Researcher: The surface this nanobody covers is a patch of strands and loops, with a short stretch of helix, on a bacterial DUF4258 domain-containing protein.

The target sequence is: MGEFEFSRHAFKRAVERNISEIEIRAAGAHARIIEDYPDDKYSPSCLLLGFTEQRRPLHLQVSCADSALVKIITLYEPDSNKWIDSSRRR

The starting nanobody is: DVQLVESGGGLVQPGGSLRLSCAASGRISSNYAMGWFRQAPGKEREFVVAILLFGIRRDAVSLEGRFTISRDNAKNTVYLQINSLRPEDTAVYYCASLRSRSLPGLKNADAMDYWGQGTLVTVSS

Folding the sequences together gives this model.
């Protein structure tokens, strides 16, 4: 994915959570920003919601301080016990 | 230089729909984010929606998903679909573009590099 960069942490999380590159590309293609984290300790970041082709919801936390590339900091499938419609916190 | 030209505004009744268009001319880069703001009489210009090159978008939460942006890169055009129109949606709608990939800057009018002239949407009672 030419517009995205993965941290070592994000790679580790993708392996641990059985999230494939194909799934990440699909979810990122039409992702929506659902939360902002301007005070993230490394750099400003935000939370994206996207869906795989099989409608699996994914959260992608990305750095948005750098204008060169969108860096994926971490990713996971949102827990339905913590999130309403994968987009709003309970 | 980039020029943005909005069209599609007009008079509509509450509950109706409109589609606004913003055609970009000049040397617009694929790195540009594009979006929509609006300004009602006597109010500050407010963010509506924006879309990045890669389809990442930001929506104003207060608009409850009634405003949908789409992008046709072959035509250098973005569209704003406005559904379930309400009298408070009456405003001049402005297309804007931002060279930066700053995700926080997408909703900040002061961060925009280029503006269109605006198109008036009037929702009658």
């Amino acid at each position: 994915m030419g517009e995205f960069e993965f941290s070592r942490h994000a790679f580790k999380r993708a392996v641990e959570r059985n999230i494939s590159e194909i799934e990440i590309r699909a979810a990122g293609a039409h992702a929506r920003i659902i939360e902002d984290y301007p005070d993230d300790k490394y750099s400003p970041s935000c939370l994206l919601l996207g869906f795989t082709e099989q409608r699996r919801p994914l959260h992608l936390q990305v750095s948005c301080a750098d204008s060169a590339l969108v860096k994926i900091i971490t990713l996971y499938e949102p827990d339905s016990n913590k999130w309403i419609d994968s987009s709003r916190r309970r | 230089d980039v020029q943005l030209v909005e069209s599609g505004g007009g008079l509509v009744q509450p509950g109706g729909s409109l589609r606004l268009s913003c055609a970009a001319s000049g040397r617009i880069s694929s790195n540009y984010a594009m979006g929509w703001f609006r300004q009602a009489p006597g109010k500050e210009r407010e963010f509506v929606v924006a879309i990045l090159l890669f389809g990442i978008r930001r929506d104003a939460v207060s608009l409850e998903g009634r405003f949908t942006i789409s992008r046709d890169n072959a035509k250098n055009t973005v569209y704003l679909q406005i559904n379930s129109l309400r009298p408070e949606d009456t405003a001049v709608y402005y297309c804007a573009s931002l060279r930066s990939r700053s995700l926080p800057g997408l909703k900040n009018a002061d961060a925009m590099d280029y503006w269109g002239q605006g198109t008036l949407v009037t929702v009658s009672s």

Numbering is sequential along each chain, not by an antibody scheme. How do the two meet?

Modeller: All structures and outcomes here are computed, not measured. In the binder's CDR2, I56 rests against target F4, I33 and L48, while R57 pairs its backbone with target A31 and I33. From CDR3, L103 covers target I33, C46 and C64. Binder R58 and K107 form salt bridges with target D36.

Researcher: What do the binder mutations L103S, P104D and L106W do?

Modeller: This variant is predicted to bind worse, with no reliable placement. L103 gives up a hydrophobic side chain, and aspartate replaces P104, which has no steady contact. Bulky tryptophan replaces L106, which only grazes target I33. Losing the leucine at 103 may matter, but the effects cannot be separated.

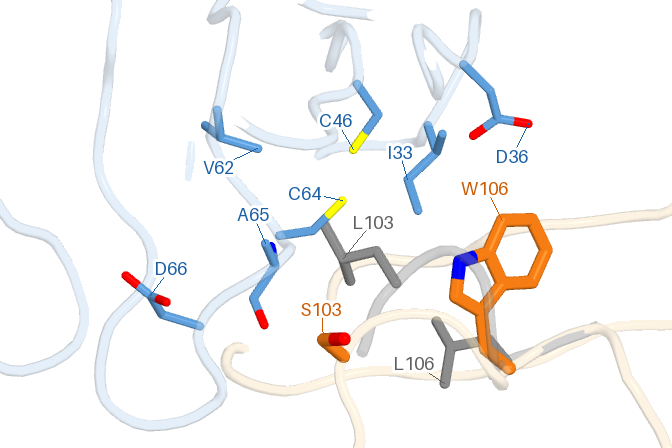
L103S and L106W, with old side chains gray and new ones orange, are shown near target I33, C46 and C64 in blue. The close-ups each come from a single predicted structure, whose polar contacts are dashed; the text counts only contacts that most of the models share.

Researcher: And G55R, D59T and L106D?

Modeller: They come out behind in the prediction. In the baseline, G55 skims target A29, H30 and A31, and D59 leans on target R32. The variant's position is uncertain, but arginine might crowd the glycine's spot, and aspartate at 106 seems ill-suited to the target's nonpolar I33.

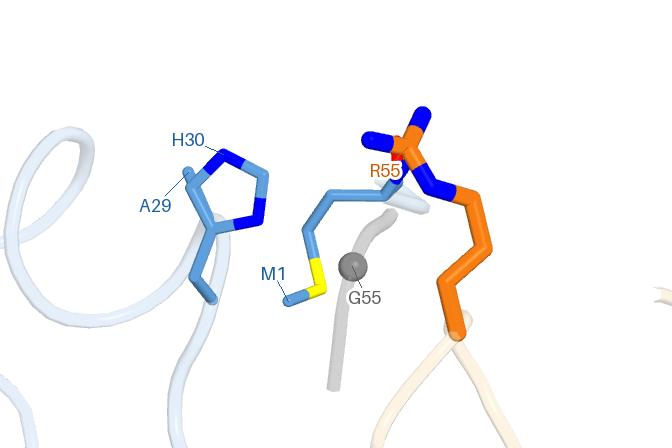
G55R is shown with target M1, A29 and H30.

Researcher: How about F54L, S102N and P104L?

Modeller: This variant is expected to be a stronger binder and becomes the baseline. Unlike proline, L104 reaches target D36, P38, C46 and C64. Position 54 shifts from target E3 to the hydrophobic F4, while N102, like serine, only brushes target C64. The new packing plausibly explains the gain, though no single mutation can claim it.

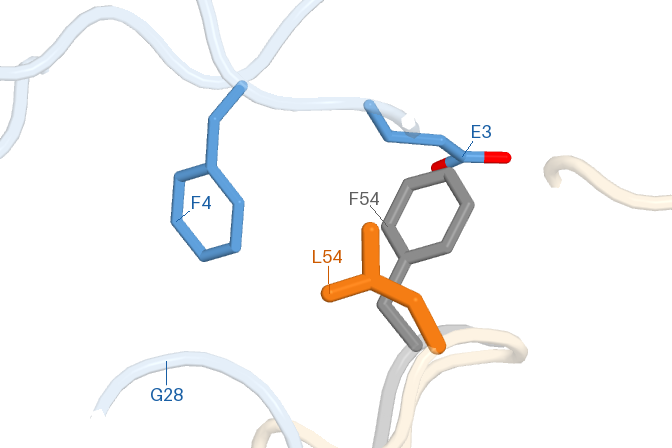
F54L is shown with target E3, F4 and G28.

Researcher: What follows from R57L, R58W and L104F?

Modeller: They are expected to hurt badly, and no dependable complex emerges. Tryptophan cannot keep R58's salt bridge to target D36, and leucine lacks R57's polar side chain near target H30. Phenylalanine may also be too bulky where L104 fits between target P38 and C46.

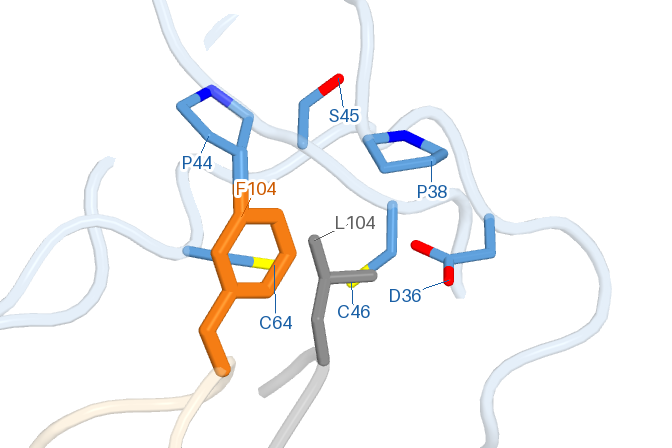
L104F is shown with target D36, P38, C46 and C64.

Researcher: What about L54I, R57P and R101L?

Modeller: That variant is far inferior by the score, its placement unresolved. Proline has no amide hydrogen, so it probably disrupts position 57's backbone pairing with target A31 and I33. R101's hydrogen bonds to the backbone of target S67 and A68 are also at risk, as is L54's fit against target F4.

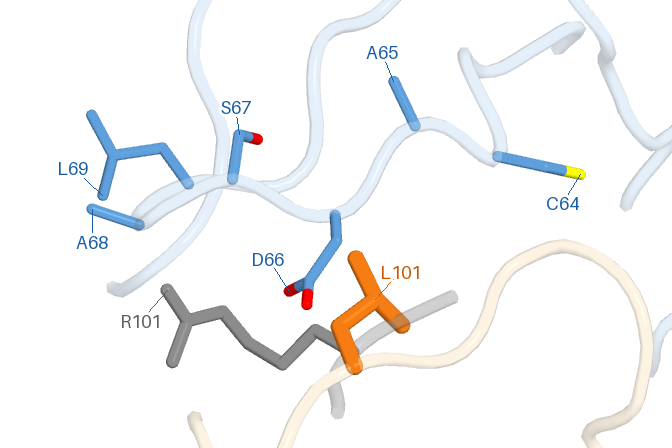
R101L is overlaid on the baseline near target D66, S67 and A68.

Researcher: And R57T, S100T and R101S?

Modeller: The prediction puts them far behind. In the baseline, S100 and R101 hydrogen-bond to the target loop around D66, and R57 to the backbone of target H30. Disturbing both areas could be costly, but without a trustworthy structure the cause stays open.

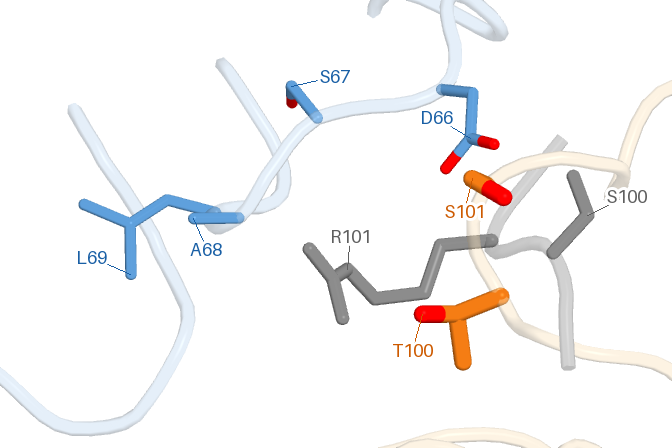
R101S and S100T are overlaid on the baseline near target D66, S67 and A68.

Researcher: How do R58T and L103I fare?

Modeller: The pair is predicted to bind much worse, with no settled arrangement. Threonine cannot reproduce R58's salt bridge to target D36. Isoleucine branches closer to the backbone than leucine and may sit awkwardly against target I33, C46 and C64.

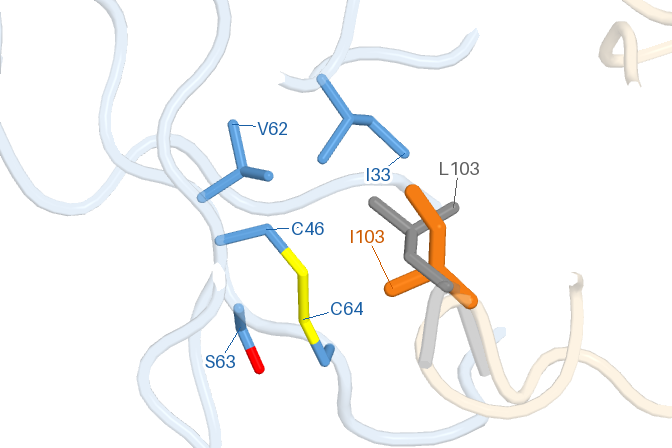
L103I is overlaid on the baseline near target I33, C46 and C64.

Researcher: What happens with L54Y and G55Y?

Modeller: A much weaker binder is expected. L54 lies against target F4, and G55 passes close to target A29 through A31. Two large rings may not fit there, although the new contacts cannot be established.

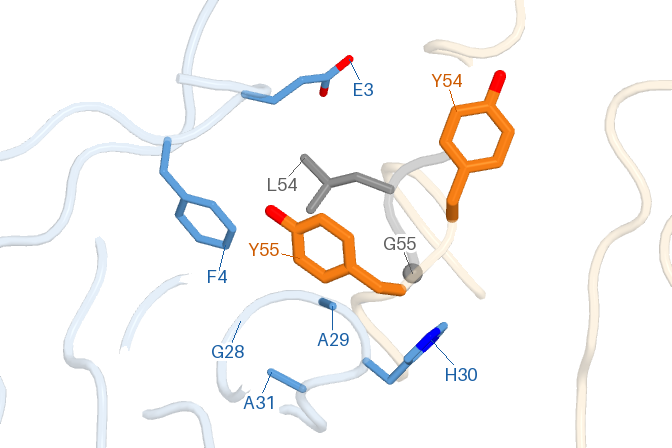
G55Y and L54Y are overlaid on the baseline near target F4, A29 and H30.

Researcher: And I56L, D59S and K107Y?

Modeller: These come out far behind in the prediction, without a clear docking position. I56L reshapes a side chain nestled among target F4, I33, L48 and V70, and K107Y removes a charge paired with target D36. Either seems a likelier cause than altering D59's marginal contact with target R32.

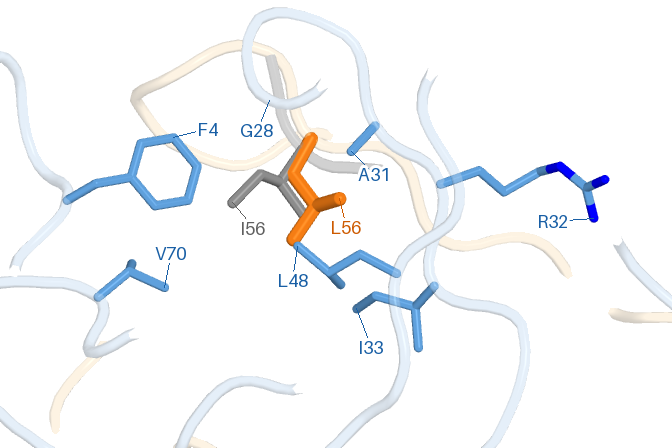
I56L is overlaid on the baseline near target F4, I33, L48 and V70.

Researcher: What does L98G do alone?

Modeller: It is superior by the score and joins the baseline. Neither leucine nor glycine at this CDR3 position touches the target consistently, so direct contacts do not explain the gain. Glycine might let the loop settle differently.

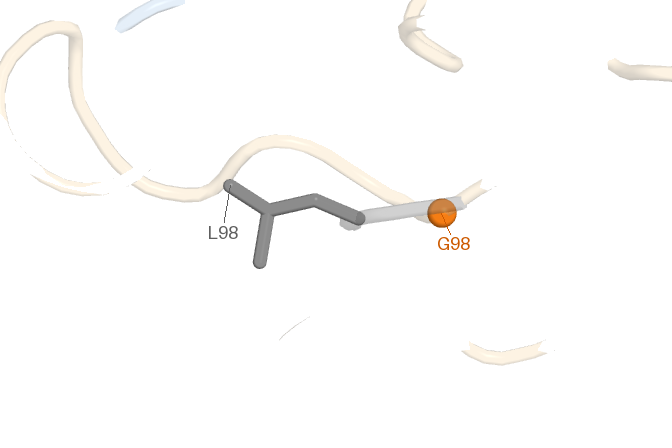
L98G is shown with no target residue close enough to draw.

Researcher: And L103A?

Modeller: That mutation is expected to hurt, so leucine stays. Alanine still touches target C64, but the backbone hydrogen bond to that residue disappears, as does binder L104's contact with it. The larger side chain apparently helps seat this stretch of CDR3.

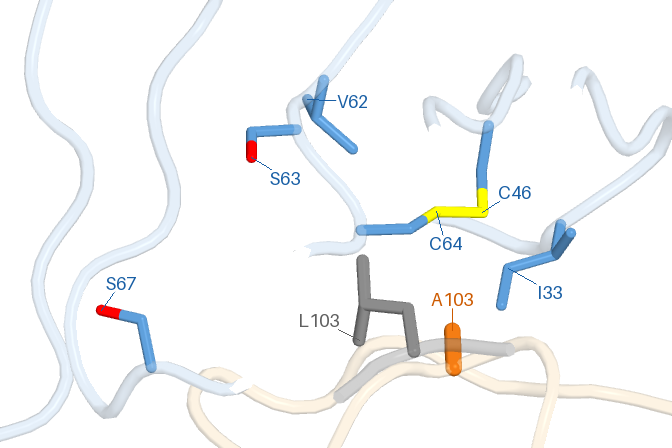
L103A is shown with target I33, C46 and C64.

Researcher: How about D59S with L104M?

Modeller: This variant is predicted to bind far worse and cannot be placed reliably. D59 now has a salt bridge to target R32, which serine cannot make. Flexible methionine may also fill L104's site, among target D36, P38, P44, C46 and C64, less snugly.

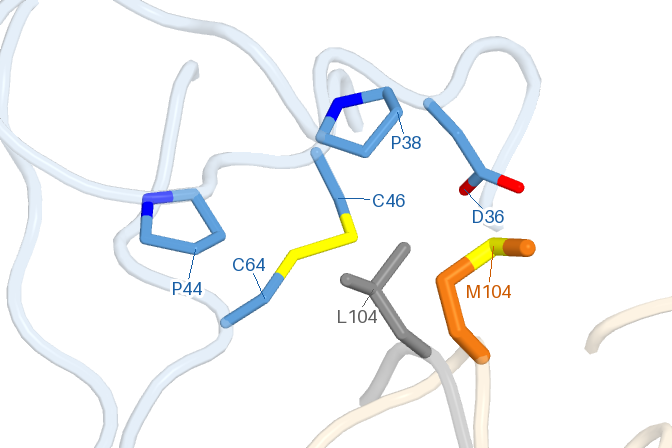
L104M is overlaid on the baseline near target P38, P44 and C46.

Researcher: What of L53M, R58Y and L104I?

Modeller: They are far inferior by the score, and the geometry is uncertain. L53 hardly reaches target M1, so suspicion falls more on losing R58's charge beside target D36, or on changing the branching of the well-packed L104.

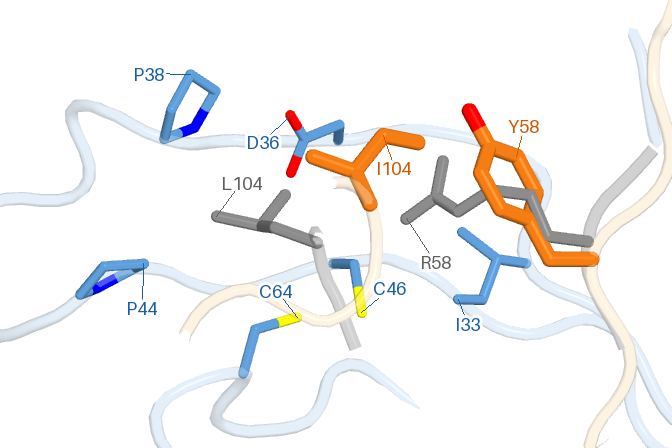
L104I and R58Y are shown with target I33, D36, P44 and C46.

Researcher: And L54R with G55R?

Modeller: This is expected to be a much weaker binder, with no credible bound structure. L54 contacts target G2, F4 and V70, a largely nonpolar spot that probably disfavors charge. Arginine at 55 again puts bulk where glycine skims the target.

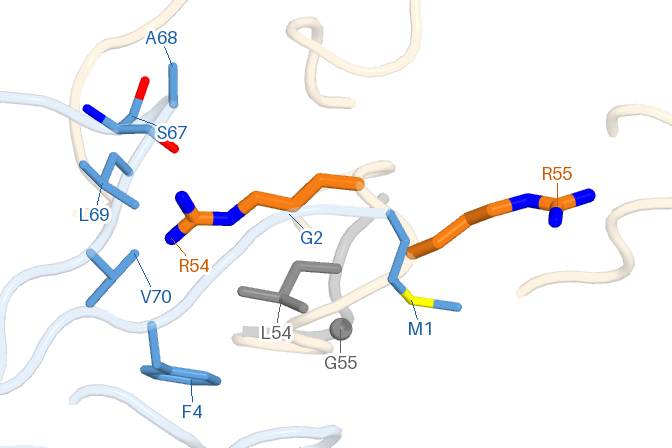
L54R and G55R are overlaid on the baseline near target G2, F4 and V70.

Researcher: What about L54Q by itself?

Modeller: It falls far behind in the prediction and leaves the placement unresolved. Glutamine is near leucine in size but polar, so this isolated change suggests that target F4 and V70 need a hydrophobic partner.

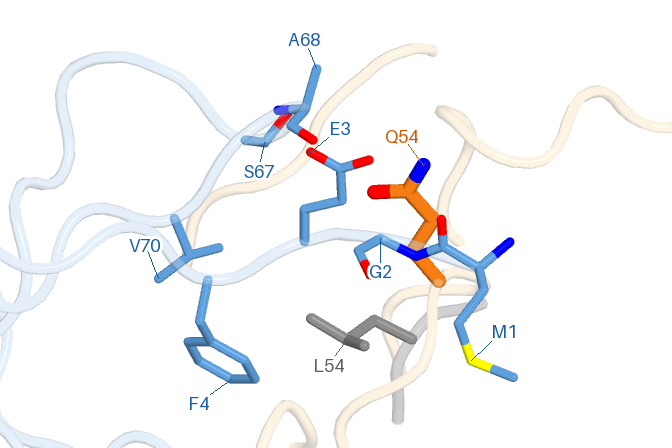
L54Q is overlaid on the baseline near target G2, F4 and V70.

Researcher: And R57T with R101P?

Modeller: The pair is predicted to bind better, and both are kept. T57 loses the hydrogen bond to target H30 but retains the backbone pairing with target A31 and I33, and removes a positive charge beside target R32. R101 by now only grazes target A65 through S67, whereas P101 hydrogen-bonds through its backbone to target S67. Less repulsion, a stiffer loop or both could contribute. The earlier setback involving R57T may therefore reflect S100T or R101S, though that baseline also lacks L98G.

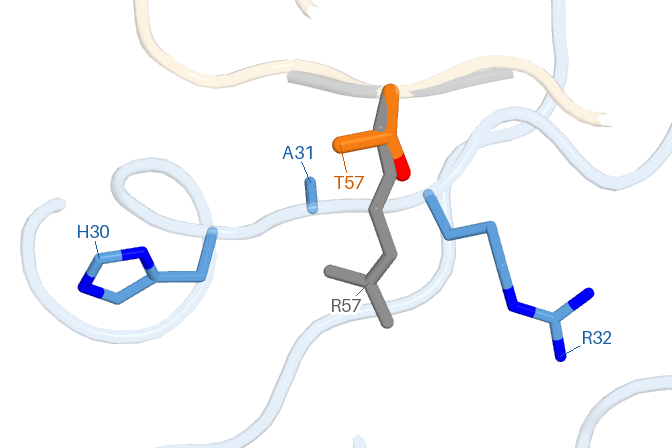
R57T is shown with target H30, A31 and R32.

Researcher: Which design is best overall?

Modeller: The one carrying F54L, R57T, L98G, R101P, S102N and P104L. It comes out far ahead of the start in the prediction, with moderate confidence in its modelled interface.

Its sequence is: DVQLVESGGGLVQPGGSLRLSCAASGRISSNYAMGWFRQAPGKEREFVVAILLLGITRDAVSLEGRFTISRDNAKNTVYLQINSLRPEDTAVYYCASGRSPNLLGLKNADAMDYWGQGTLVTVSS

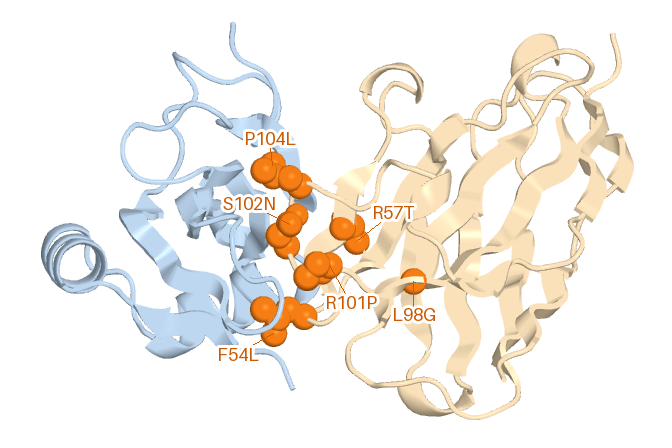
The final complex shows the target in pale blue and the binder in pale orange, with side chains that differ from the start as orange spheres.

Researcher: So what does this target want from a binder?

Modeller: The predictions favor two hydrophobic anchors: L54 and I56 around target F4 and V70, and L103 and L104 around target C64. They favor backbone hydrogen bonds from position 57 to target A31 and I33, from 100 and 101 to target S67, and from 103 to target C64. Neutral threonine at 57 with proline at 101 suits that arrangement, as does glycine at 98. Complementary charges complete it, with R58 facing target D36 and D59 facing target R32.

The clearest things to avoid are a polar side chain at 54 and a small one at 103. Bulk at 55, proline at 57, lost charges at 58, 59 or 107, and substitutes for leucine at 104 also look unfavorable, though that evidence comes only from combined mutations.